Engineer: The target is a bacterial chorismate mutase, and the binder is a nanobody directed at a mostly helical patch on it.

The target sequence is: MLKPLLFNFGMLALLSGQALADTVLTEQNLSRLESALPQLAKIQQDDVGSLQHVRLQRHCDWPRHAREVRAQQQGKDYLVEVDKILASHQLNAAMFMELSAKGSWPVLESLQPVLSITRQTLPFLPQVQRQQAEQFLAQTDNMTTVIGPCLSDADKVALGQQRQRLINLATRLPGSILPAQAANLTP

The starting nanobody is: QVQLVESGGGLVQPGGSLRLSCAASGFTFSLFVMSWVRQAPGEGFEWVSSISDKGRKKDGDSAKGRFTTSRDDAKNTLYLQMSNLQPEDTGVYYCATNTSGSEETFKISWGQGTQVTVSS

Modelled complex:
């Protein structure tokens, strides 16, 4: 008697909960990220200029990613201020790392035309612009290669539902890698 | 503010020709590398050609022998002369340039695109 009822109820619970239980990309967490970003943007980008040289290792352990990225930073005084801002928005470094990495996926997809042009025009660029372009390509290739395999099916659903919201968030950050004009060229 | 405006697209039969234009403003056009890029329906973007500030050209495989990129620095205009068009050339054609003006900022500026359709 109880076995058939428990089986049917358990099946319904699995179907209704699967997409929500398997992702950090919840409405609540995205709202927390959106509330924190204006305060994070006030931390000077010159003080964190080494972020463009940060590279991710190939794994999906987000607390470990957070530690590895912080270990690569030069001039770490801003990390104390970052942690205060995150805590005030019910975030921590590991959650922020995962939200930021996975939340950047729609932006990385939108950059494909920019990446194509950049690769083809490298030989024509003067040395300074070429170095900037090579750094940009290296970072976006690293992010794509590391983040893509870490996206669950639930992550991909959430990213599709929140695509424009996440692109808009990225364009508000100082030093955004996605120009506003390029955001309108996504398929 | 940088502005790029493509024009000259349209419907043409296979084997036909079109000349695309890109009117540029908001930067010193003569100092910049200019590029043509296209996107076919349901496909990714494809680099078509580039022309340097010195007039040196580099063409993608699909453009070689059929398309000619040129620039008129006095008119701030980039051109793409397209010949012997085939249905696979159908798509939206964009002009683009690297307009990185700030020390640490990498930026590509784009036009809105012009539609090219090659069909019977």
């Amino acid at each position: 008697m109880l076995k058939p009822l428990l089986f049917n109820f358990g099946m319904l619970a699995l179907l209704s909960g699967q997409a929500l239980a398997d992702t950090v990309l919840t409405e609540q967490n995205l709202s927390r990220l959106e509330s924190a970003l204006p305060q994070l943007a006030k931390i000077q980008q010159d003080d964190v200029g080494s972020l463009q040289h940060v590279r991710l290792q190939r794994h999906c352990d987000w607390p470990r990613h957070a530690r590895e990225v912080r270990a690569q930073q030069q001039g770490k005084d801003y990390l104390v201020e970052v942690d205060k801002i995150l805590a005030s928005h019910q975030l921590n470094a590991a959650m922020f790392m995962e939200l930021s990495a996975k939340g950047s996926w729609p932006v990385l997809e939108s950059l494909q035309p920019v990446l194509s042009i950049t690769r083809q025009t490298l030989p024509f660029l003067p040395q300074v612009q070429r170095q900037q372009a090579e750094q940009f390509l290296a970072q976006t290739d690293n992010m794509t290669t590391v983040i893509g395999p870490c996206l669950s099916d639930a992550d991909k659903v959430a990213l599709g539902q929140q695509r424009q919201r996440l692109i808009n968030l990225a364009t508000r950050l100082p030093g955004s890698i996605l120009p506003a004009q390029a955001a309108n060229l996504t398929p | 503010q940088v502005q790029l405006v493509e024009s000259g697209g349209g419907l043409v039969q296979p084997g036909g020709s079109l000349r695309l234009s890109c009117a540029a403003s908001g930067f010193t056009f003569s100092l910049f590398v200019m590029s043509w890029v296209r996107q076919a329906p349901g496909e990714g973007f494809e680099w078509v050609s580039s022309i340097s500030d010195k007039g040196r050209k580099k063409d993608g495989d699909s453009a070689k022998g059929r398309f000619t990129t040129s620039r008129d620095d006095a008119k701030n205009t980039l051109y793409l002369q397209m010949s012997n068009l085939q249905p696979e050339d159908t798509g939206v054609y964009y002009c683009a340039t690297n307009t990185s003006g700030s020390e640490e900022t990498f930026k590509i500026s784009w036009g809105q695109g012009t539609q090219v359709t090659v069909s019977s």

How do they meet?

Analyst: All structures and binding outcomes here are computed predictions, with nothing measured. Numbering is sequential along each chain and follows no antibody scheme.

The nanobody's framework lays Phe45 on target Pro113, Val37 on target Ile117, Trp47 on target Gln120, and Trp110 on target Val114, Ile117 and Leu185. Val33 in CDR1 and Lys58 in CDR2 meet target Phe124. In CDR3, Phe106 rests on target Thr118, Ala133 and Phe136, Ile108 meets target Val114, and Glu103 has a backbone hydrogen bond with target Gln132. This design is our initial reference.

Engineer: What happens when the nanobody changes serine 50 to aspartate, lysine 58 to arginine and glutamate 104 to aspartate?

Analyst: Predicted affinity is lower, so the reference stays. Ser50 lies at the edge of target Thr121 and Phe124, where a charge may be unwelcome. But the variant has no reliable pose, so contacts cannot settle the cause.

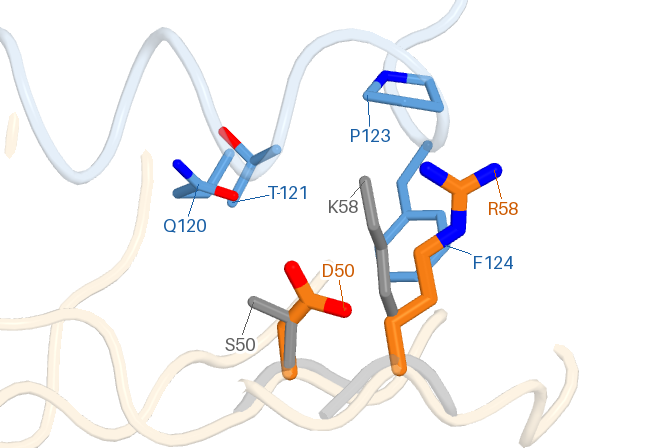
Lysine 58 to arginine and serine 50 to aspartate are overlaid on the reference pose, old side chains gray and new orange, with target Gln120, Thr121 and Phe124 in blue. Only one of the repeated predictions is pictured each time, with dashes for its possible hydrogen bonds; the text goes by what most predictions agree on, which may be fewer bonds.

Engineer: And serine 35 to histidine, serine 50 to aspartate and glutamate 103 to glutamine?

Analyst: That also ranks lower, and cannot be placed with confidence. In the reference, both serines graze target Thr121. Asp50 is common to both variants, which makes it a suspect without isolating it.

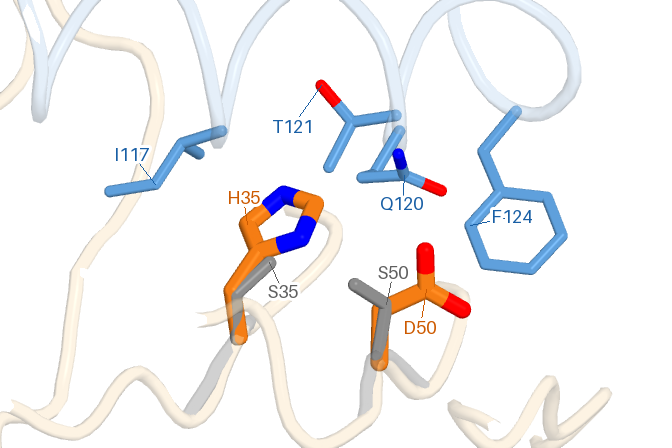
Serine 35 to histidine and serine 50 to aspartate are overlaid on the reference pose near target Ile117, Thr121 and Phe124.

Engineer: What about lysine 57 to threonine, serine 100 to arginine and phenylalanine 106 to tyrosine?

Analyst: Predicted affinity is higher, and this becomes the reference. Tyr106 keeps the old ring's contacts, reaches target Gln132 and adds a hydrogen bond to target Thr118. Binder Asn98 gains one to target Thr121, though Trp110 leaves target Val114. Positions 57 and 100 remain peripheral, so the tyrosine hydroxyl is a plausible contributor, but it is not tested alone.

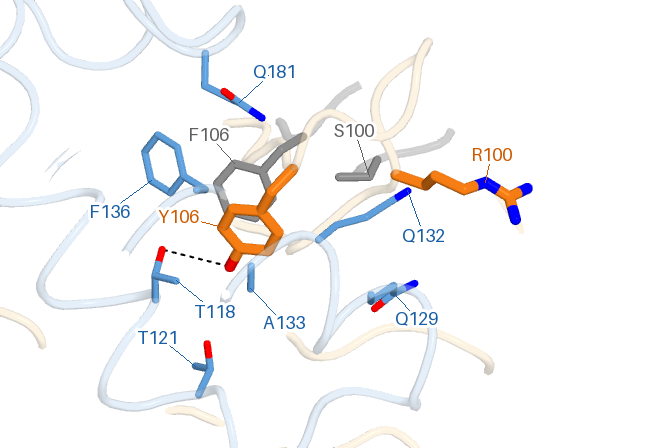
Phenylalanine 106 to tyrosine and serine 100 to arginine appear with target Thr118, Gln132 and Phe136.

Engineer: How does lysine 58 to isoleucine fare with threonine 105 to asparagine?

Analyst: It ranks lower. In this reference Lys58 hydrogen-bonds to target Gln120; isoleucine has no polar tip and keeps only the contact with target Phe124. In CDR3, Asn105 loosens the threonine's packing against target Gln52. Either loss could matter.

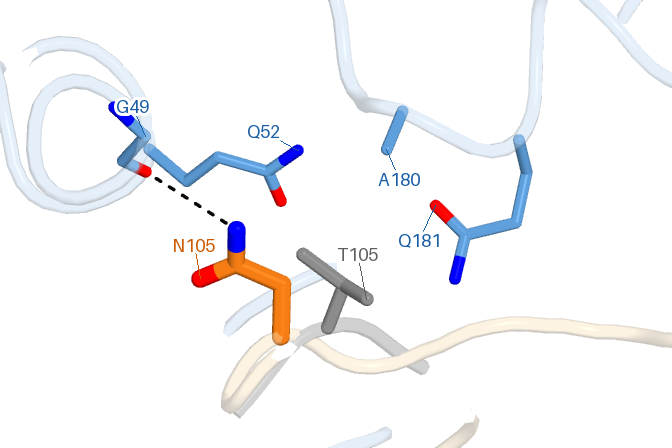
Threonine 105 to asparagine is shown near target Gly49 and Gln52.

Engineer: Serine 35 to glycine with serine 50 to tyrosine?

Analyst: Predicted affinity is much lower, and no dependable pose emerges. Ser50 now sits against target Phe124, so a large ring may crowd that spot, while glycine may loosen the strand facing target Ile117. Both explanations are inferences.

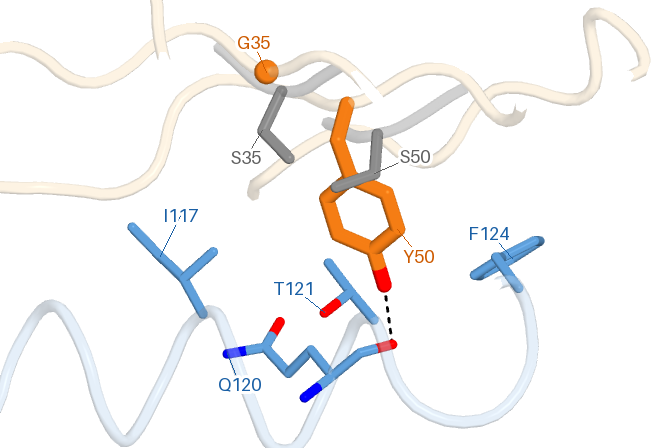
Serine 50 to tyrosine and serine 35 to glycine appear with target Ile117, Thr121 and Phe124.

Engineer: Take phenylalanine 32 to glutamine, serine 52 to glutamate and isoleucine 108 to leucine.

Analyst: This variant ranks lower. Leu108 keeps target Val114 but loses Ile117, suggesting that side-chain shape matters there, and binder Asn98 loses its bond to target Thr121. Position 32 still skims target Gln129, and position 52 still meets target Phe124, now carrying a charge.

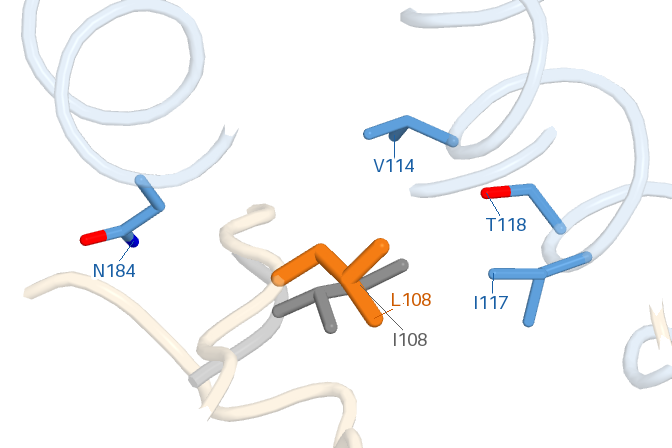
Isoleucine 108 to leucine is shown beside target Val114 and Ile117.

Engineer: What of phenylalanine 32 to leucine and threonine 99 to histidine?

Analyst: The pair ranks higher and is carried forward. Leu32 in CDR1 gives up a faint contact with target Gln129, while His99 in CDR3 picks one up where threonine had none. Binder Asn98 gains a backbone hydrogen bond to that glutamine. The benefit may be indirect, through how the loops settle.

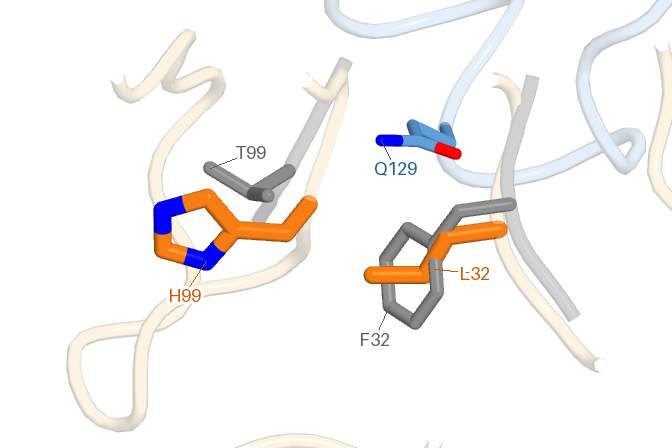
Threonine 99 to histidine and phenylalanine 32 to leucine appear with target Gln129.

Engineer: And lysine 58 to arginine with arginine 100 to leucine?

Analyst: Predicted affinity is higher, making this the reference. Arg58 preserves the hydrogen bonds to target Gln120 and the contact with Phe124, and also lies against Gln120, as suits its broad, flat tip. Leu100 settles on target Gln129 and Gln132, where arginine only brushed the former. Binder Ser35 and Arg56 gain packing, while Ser50 loses its packing and Asn98 its backbone bond. Neither mutation is isolated, but Arg58 now looks a less likely cause of the first variant's decline.

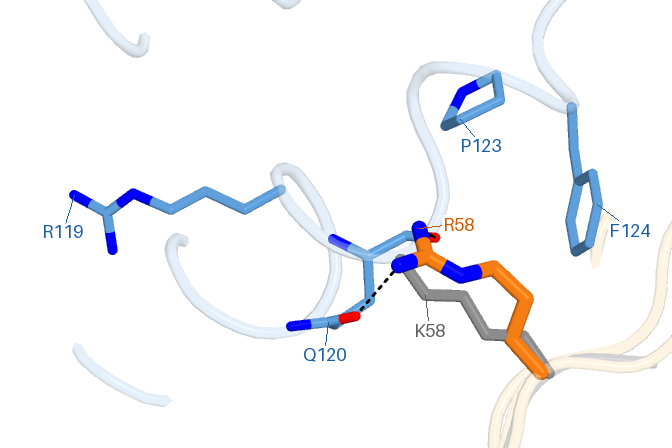
Lysine 58 to arginine is shown with target Gln120, Pro123 and Phe124.

Engineer: How about valine 33 to tryptophan and glutamate 104 to serine?

Analyst: That ranks far lower, with no trustworthy pose. Val33 nestles among target Thr121, Phe124 and Leu125, whereas Glu104 is marginal to the interface. Tryptophan is probably too large for the valine's space.

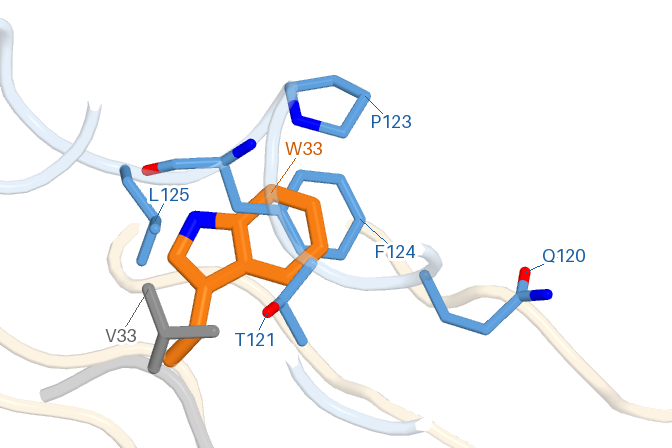
Valine 33 to tryptophan is overlaid on the reference pose near target Thr121, Phe124 and Leu125.

Engineer: Serine 52 to glutamate, arginine 58 to tryptophan and isoleucine 108 to proline?

Analyst: Predicted affinity is far lower, and the pose is unresolved. Tryptophan cannot reproduce arginine's hydrogen bonding to target Gln120. Proline lacks an amide hydrogen and could disrupt the backbone bond that Ile108 makes with target Asn184. Glu52 may contribute too.

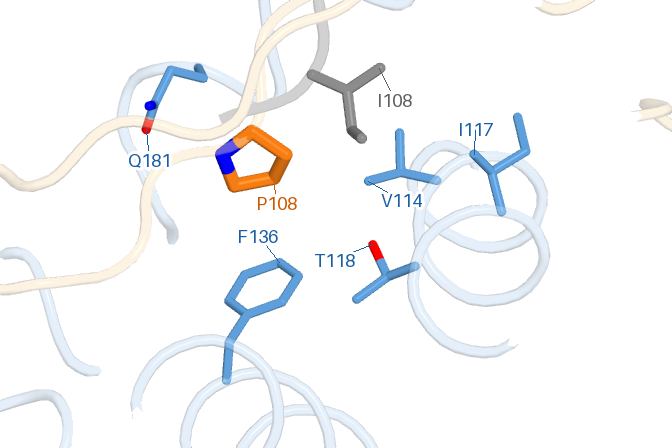
Isoleucine 108 to proline appears with target Val114, Ile117 and Thr118.

Engineer: What follows from serine 102 to aspartate and isoleucine 108 to valine?

Analyst: The ranking is essentially unchanged, so the reference stays. Position 102 has no lasting target contact either way. Val108 keeps target Val114 but loses Ile117 and the Asn184 bond, so those contacts appear dispensable here.

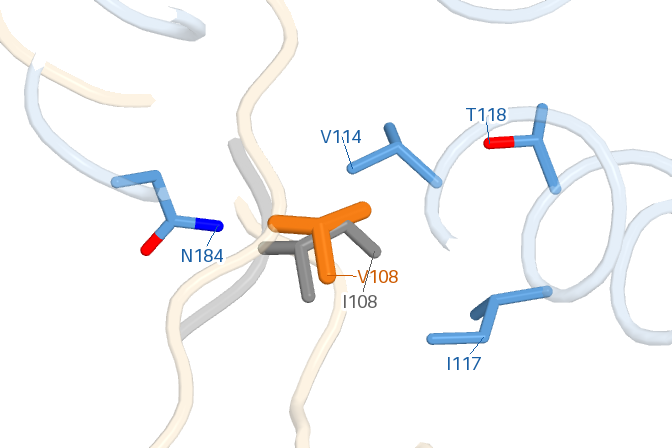
Isoleucine 108 to valine is shown near target Val114, Ile117 and Asn184.

Engineer: Consider asparagine 98 to serine, tyrosine 106 to isoleucine and isoleucine 108 to threonine.

Analyst: Together they rank much lower. Ser98 loses the bond to target Thr121. Of the tyrosine's broad footprint, Ile106 retains only target Phe136, and the more polar Thr108 hardly reaches target Val114. Contacts thin throughout CDR3, so no single mutation takes the blame.

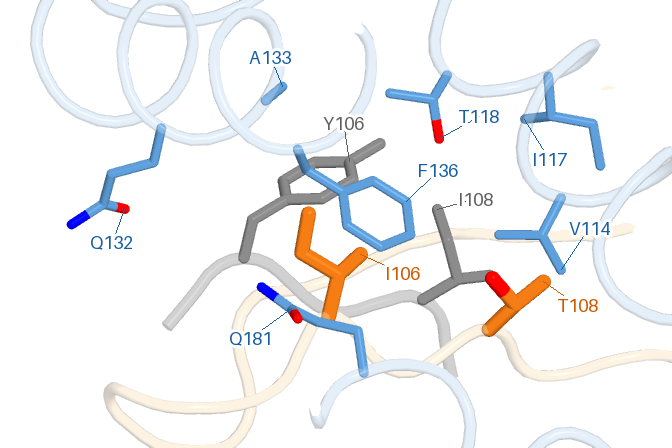
Tyrosine 106 to isoleucine and isoleucine 108 to threonine appear with target Val114, Thr118 and Phe136.

Engineer: And arginine 58 to glutamate with leucine 100 to methionine?

Analyst: Predicted affinity is much lower. Met100 retains leucine's contacts, while Glu58 stays on target Phe124 but loses its hold on target Gln120. That points toward position 58, since a carboxylate cannot donate hydrogen bonds as arginine does.

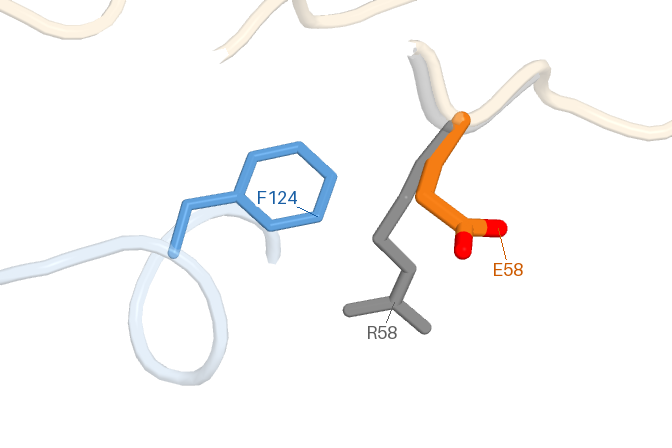
Arginine 58 to glutamate is shown at target Phe124, with the old binder overlaid on the new pose.

Engineer: What about asparagine 98 to aspartate with isoleucine 108 to valine?

Analyst: It ranks lower. Asp98 still bonds to target Thr121, but Val108 lacks the bond to target Asn184, and binder Ser35, Tyr94 and Tyr106 shed packing. Since Val108 is tolerated in another variant, a negative charge beside target Leu125 is the likelier cost.

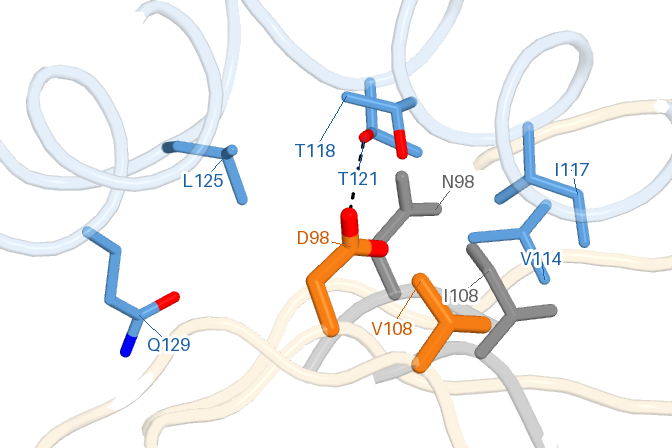
Isoleucine 108 to valine and asparagine 98 to aspartate appear with target Val114, Thr121 and Leu125.

Engineer: Serine 52 to glutamate with alanine 96 to tyrosine?

Analyst: This ranks far lower. Tyr96 presses on target Ile117, which alanine only grazed, and bonds to target Thr118. However, the pose shifts: binder Glu52 and Arg56 ease off target Phe124, and Val33 leaves target Thr121. The added bulk may win local contacts by displacing others.

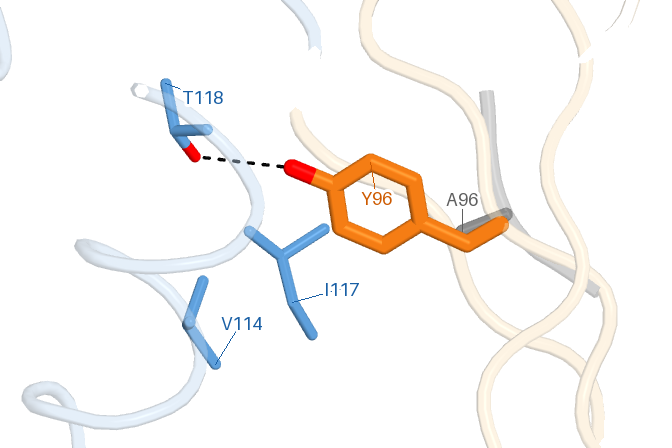
Alanine 96 to tyrosine is shown near target Ile117 and Thr118, with the old binder overlaid on the new pose.

Engineer: How do serine 35 to glutamine and threonine 57 to serine fare?

Analyst: Their predicted affinity is far lower. Gln35 trades target Ile117 for Thr121, and binder Asn98 loses its bond to that threonine. Position 57 stays peripheral, so the longer side chain at 35 probably intrudes.

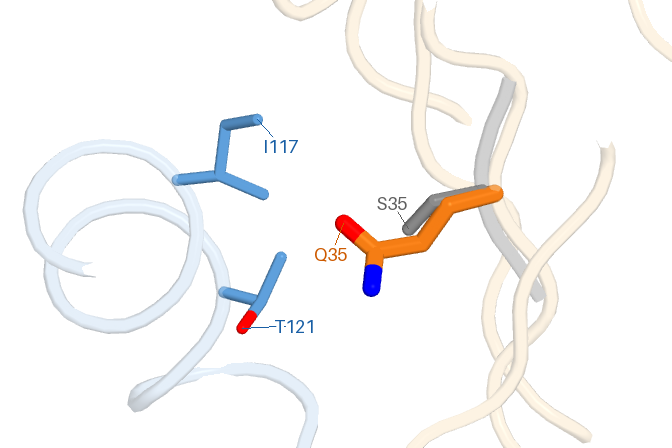
Serine 35 to glutamine appears with target Ile117 and Thr121, with the old binder overlaid on the new pose.

Engineer: And isoleucine 51 to leucine with leucine 100 to proline?

Analyst: It ranks about level and is not kept. Position 51 only skims target Phe124 either way. Pro100 gives up packing on target Gln129 and Gln132, perhaps offset by binder Glu103 bonding to target Gln132 and Lys107 meeting target Gln181.

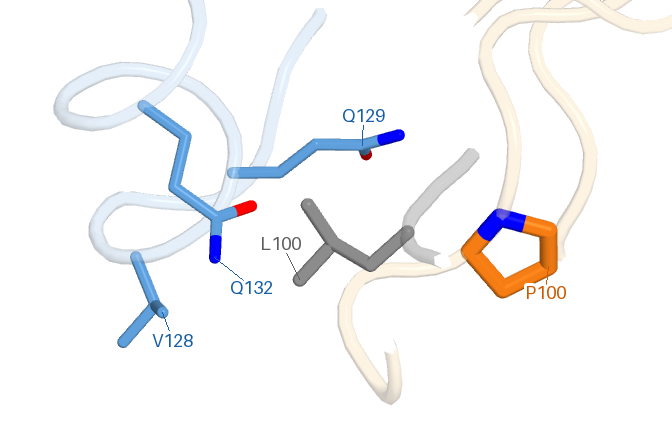
Leucine 100 to proline is shown beside target Val128, Gln129 and Gln132.

Engineer: What about serine 35 to glutamate and arginine 56 to tyrosine?

Analyst: Predicted affinity is much lower. Glu35 leaves target Ile117 and hydrogen-bonds to target Thr121, while binder Asn98 loses its own bond there, echoing Gln35. Tyr56 also draws back from target Phe124. The new bond seems a poor exchange.

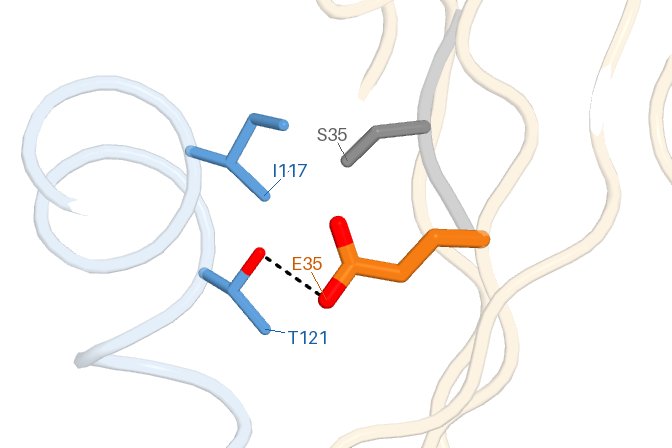
Serine 35 to glutamate appears with target Ile117 and Thr121.

Engineer: Which design is best overall?

Analyst: The reference carrying Leu32, Thr57, Arg58, His99, Leu100 and Tyr106. It ranks far higher than the start, with moderate confidence in its predicted interface.

Its sequence is: QVQLVESGGGLVQPGGSLRLSCAASGFTFSLLVMSWVRQAPGEGFEWVSSISDKGRTRDGDSAKGRFTTSRDDAKNTLYLQMSNLQPEDTGVYYCATNHLGSEETYKISWGQGTQVTVSS

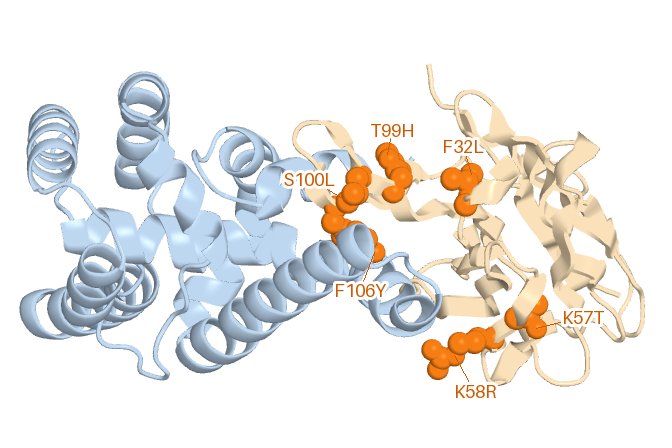
The whole final complex shows the target in pale blue and the nanobody in pale orange, with mutated side chains as orange spheres.

Engineer: So what does this target want from a binder?

Analyst: The predictions favor a hydrogen-bonding aromatic at binder position 106, spanning target Thr118 and Phe136, and a long hydrogen-bond donor such as arginine at 58, against target Gln120 and Phe124. They favor compact Val33 beside target Leu125, neutral Asn98 bonded to target Thr121, and isoleucine or valine at 108 on target Val114. Framework Val37, Phe45, Trp47 and Trp110 supply a broad nonpolar surface, though none is varied. Leucine suits position 100, which seems more forgiving.

The predictions disfavor replacing the small serines at 35 and 50, adding bulk at 33 or 96, and placing acidic side chains at 52, 58 or 98. These lessons are inferred from combined mutations, and they suggest keeping the residues over target Ile117 and Thr121 compact so that the surrounding contacts can form.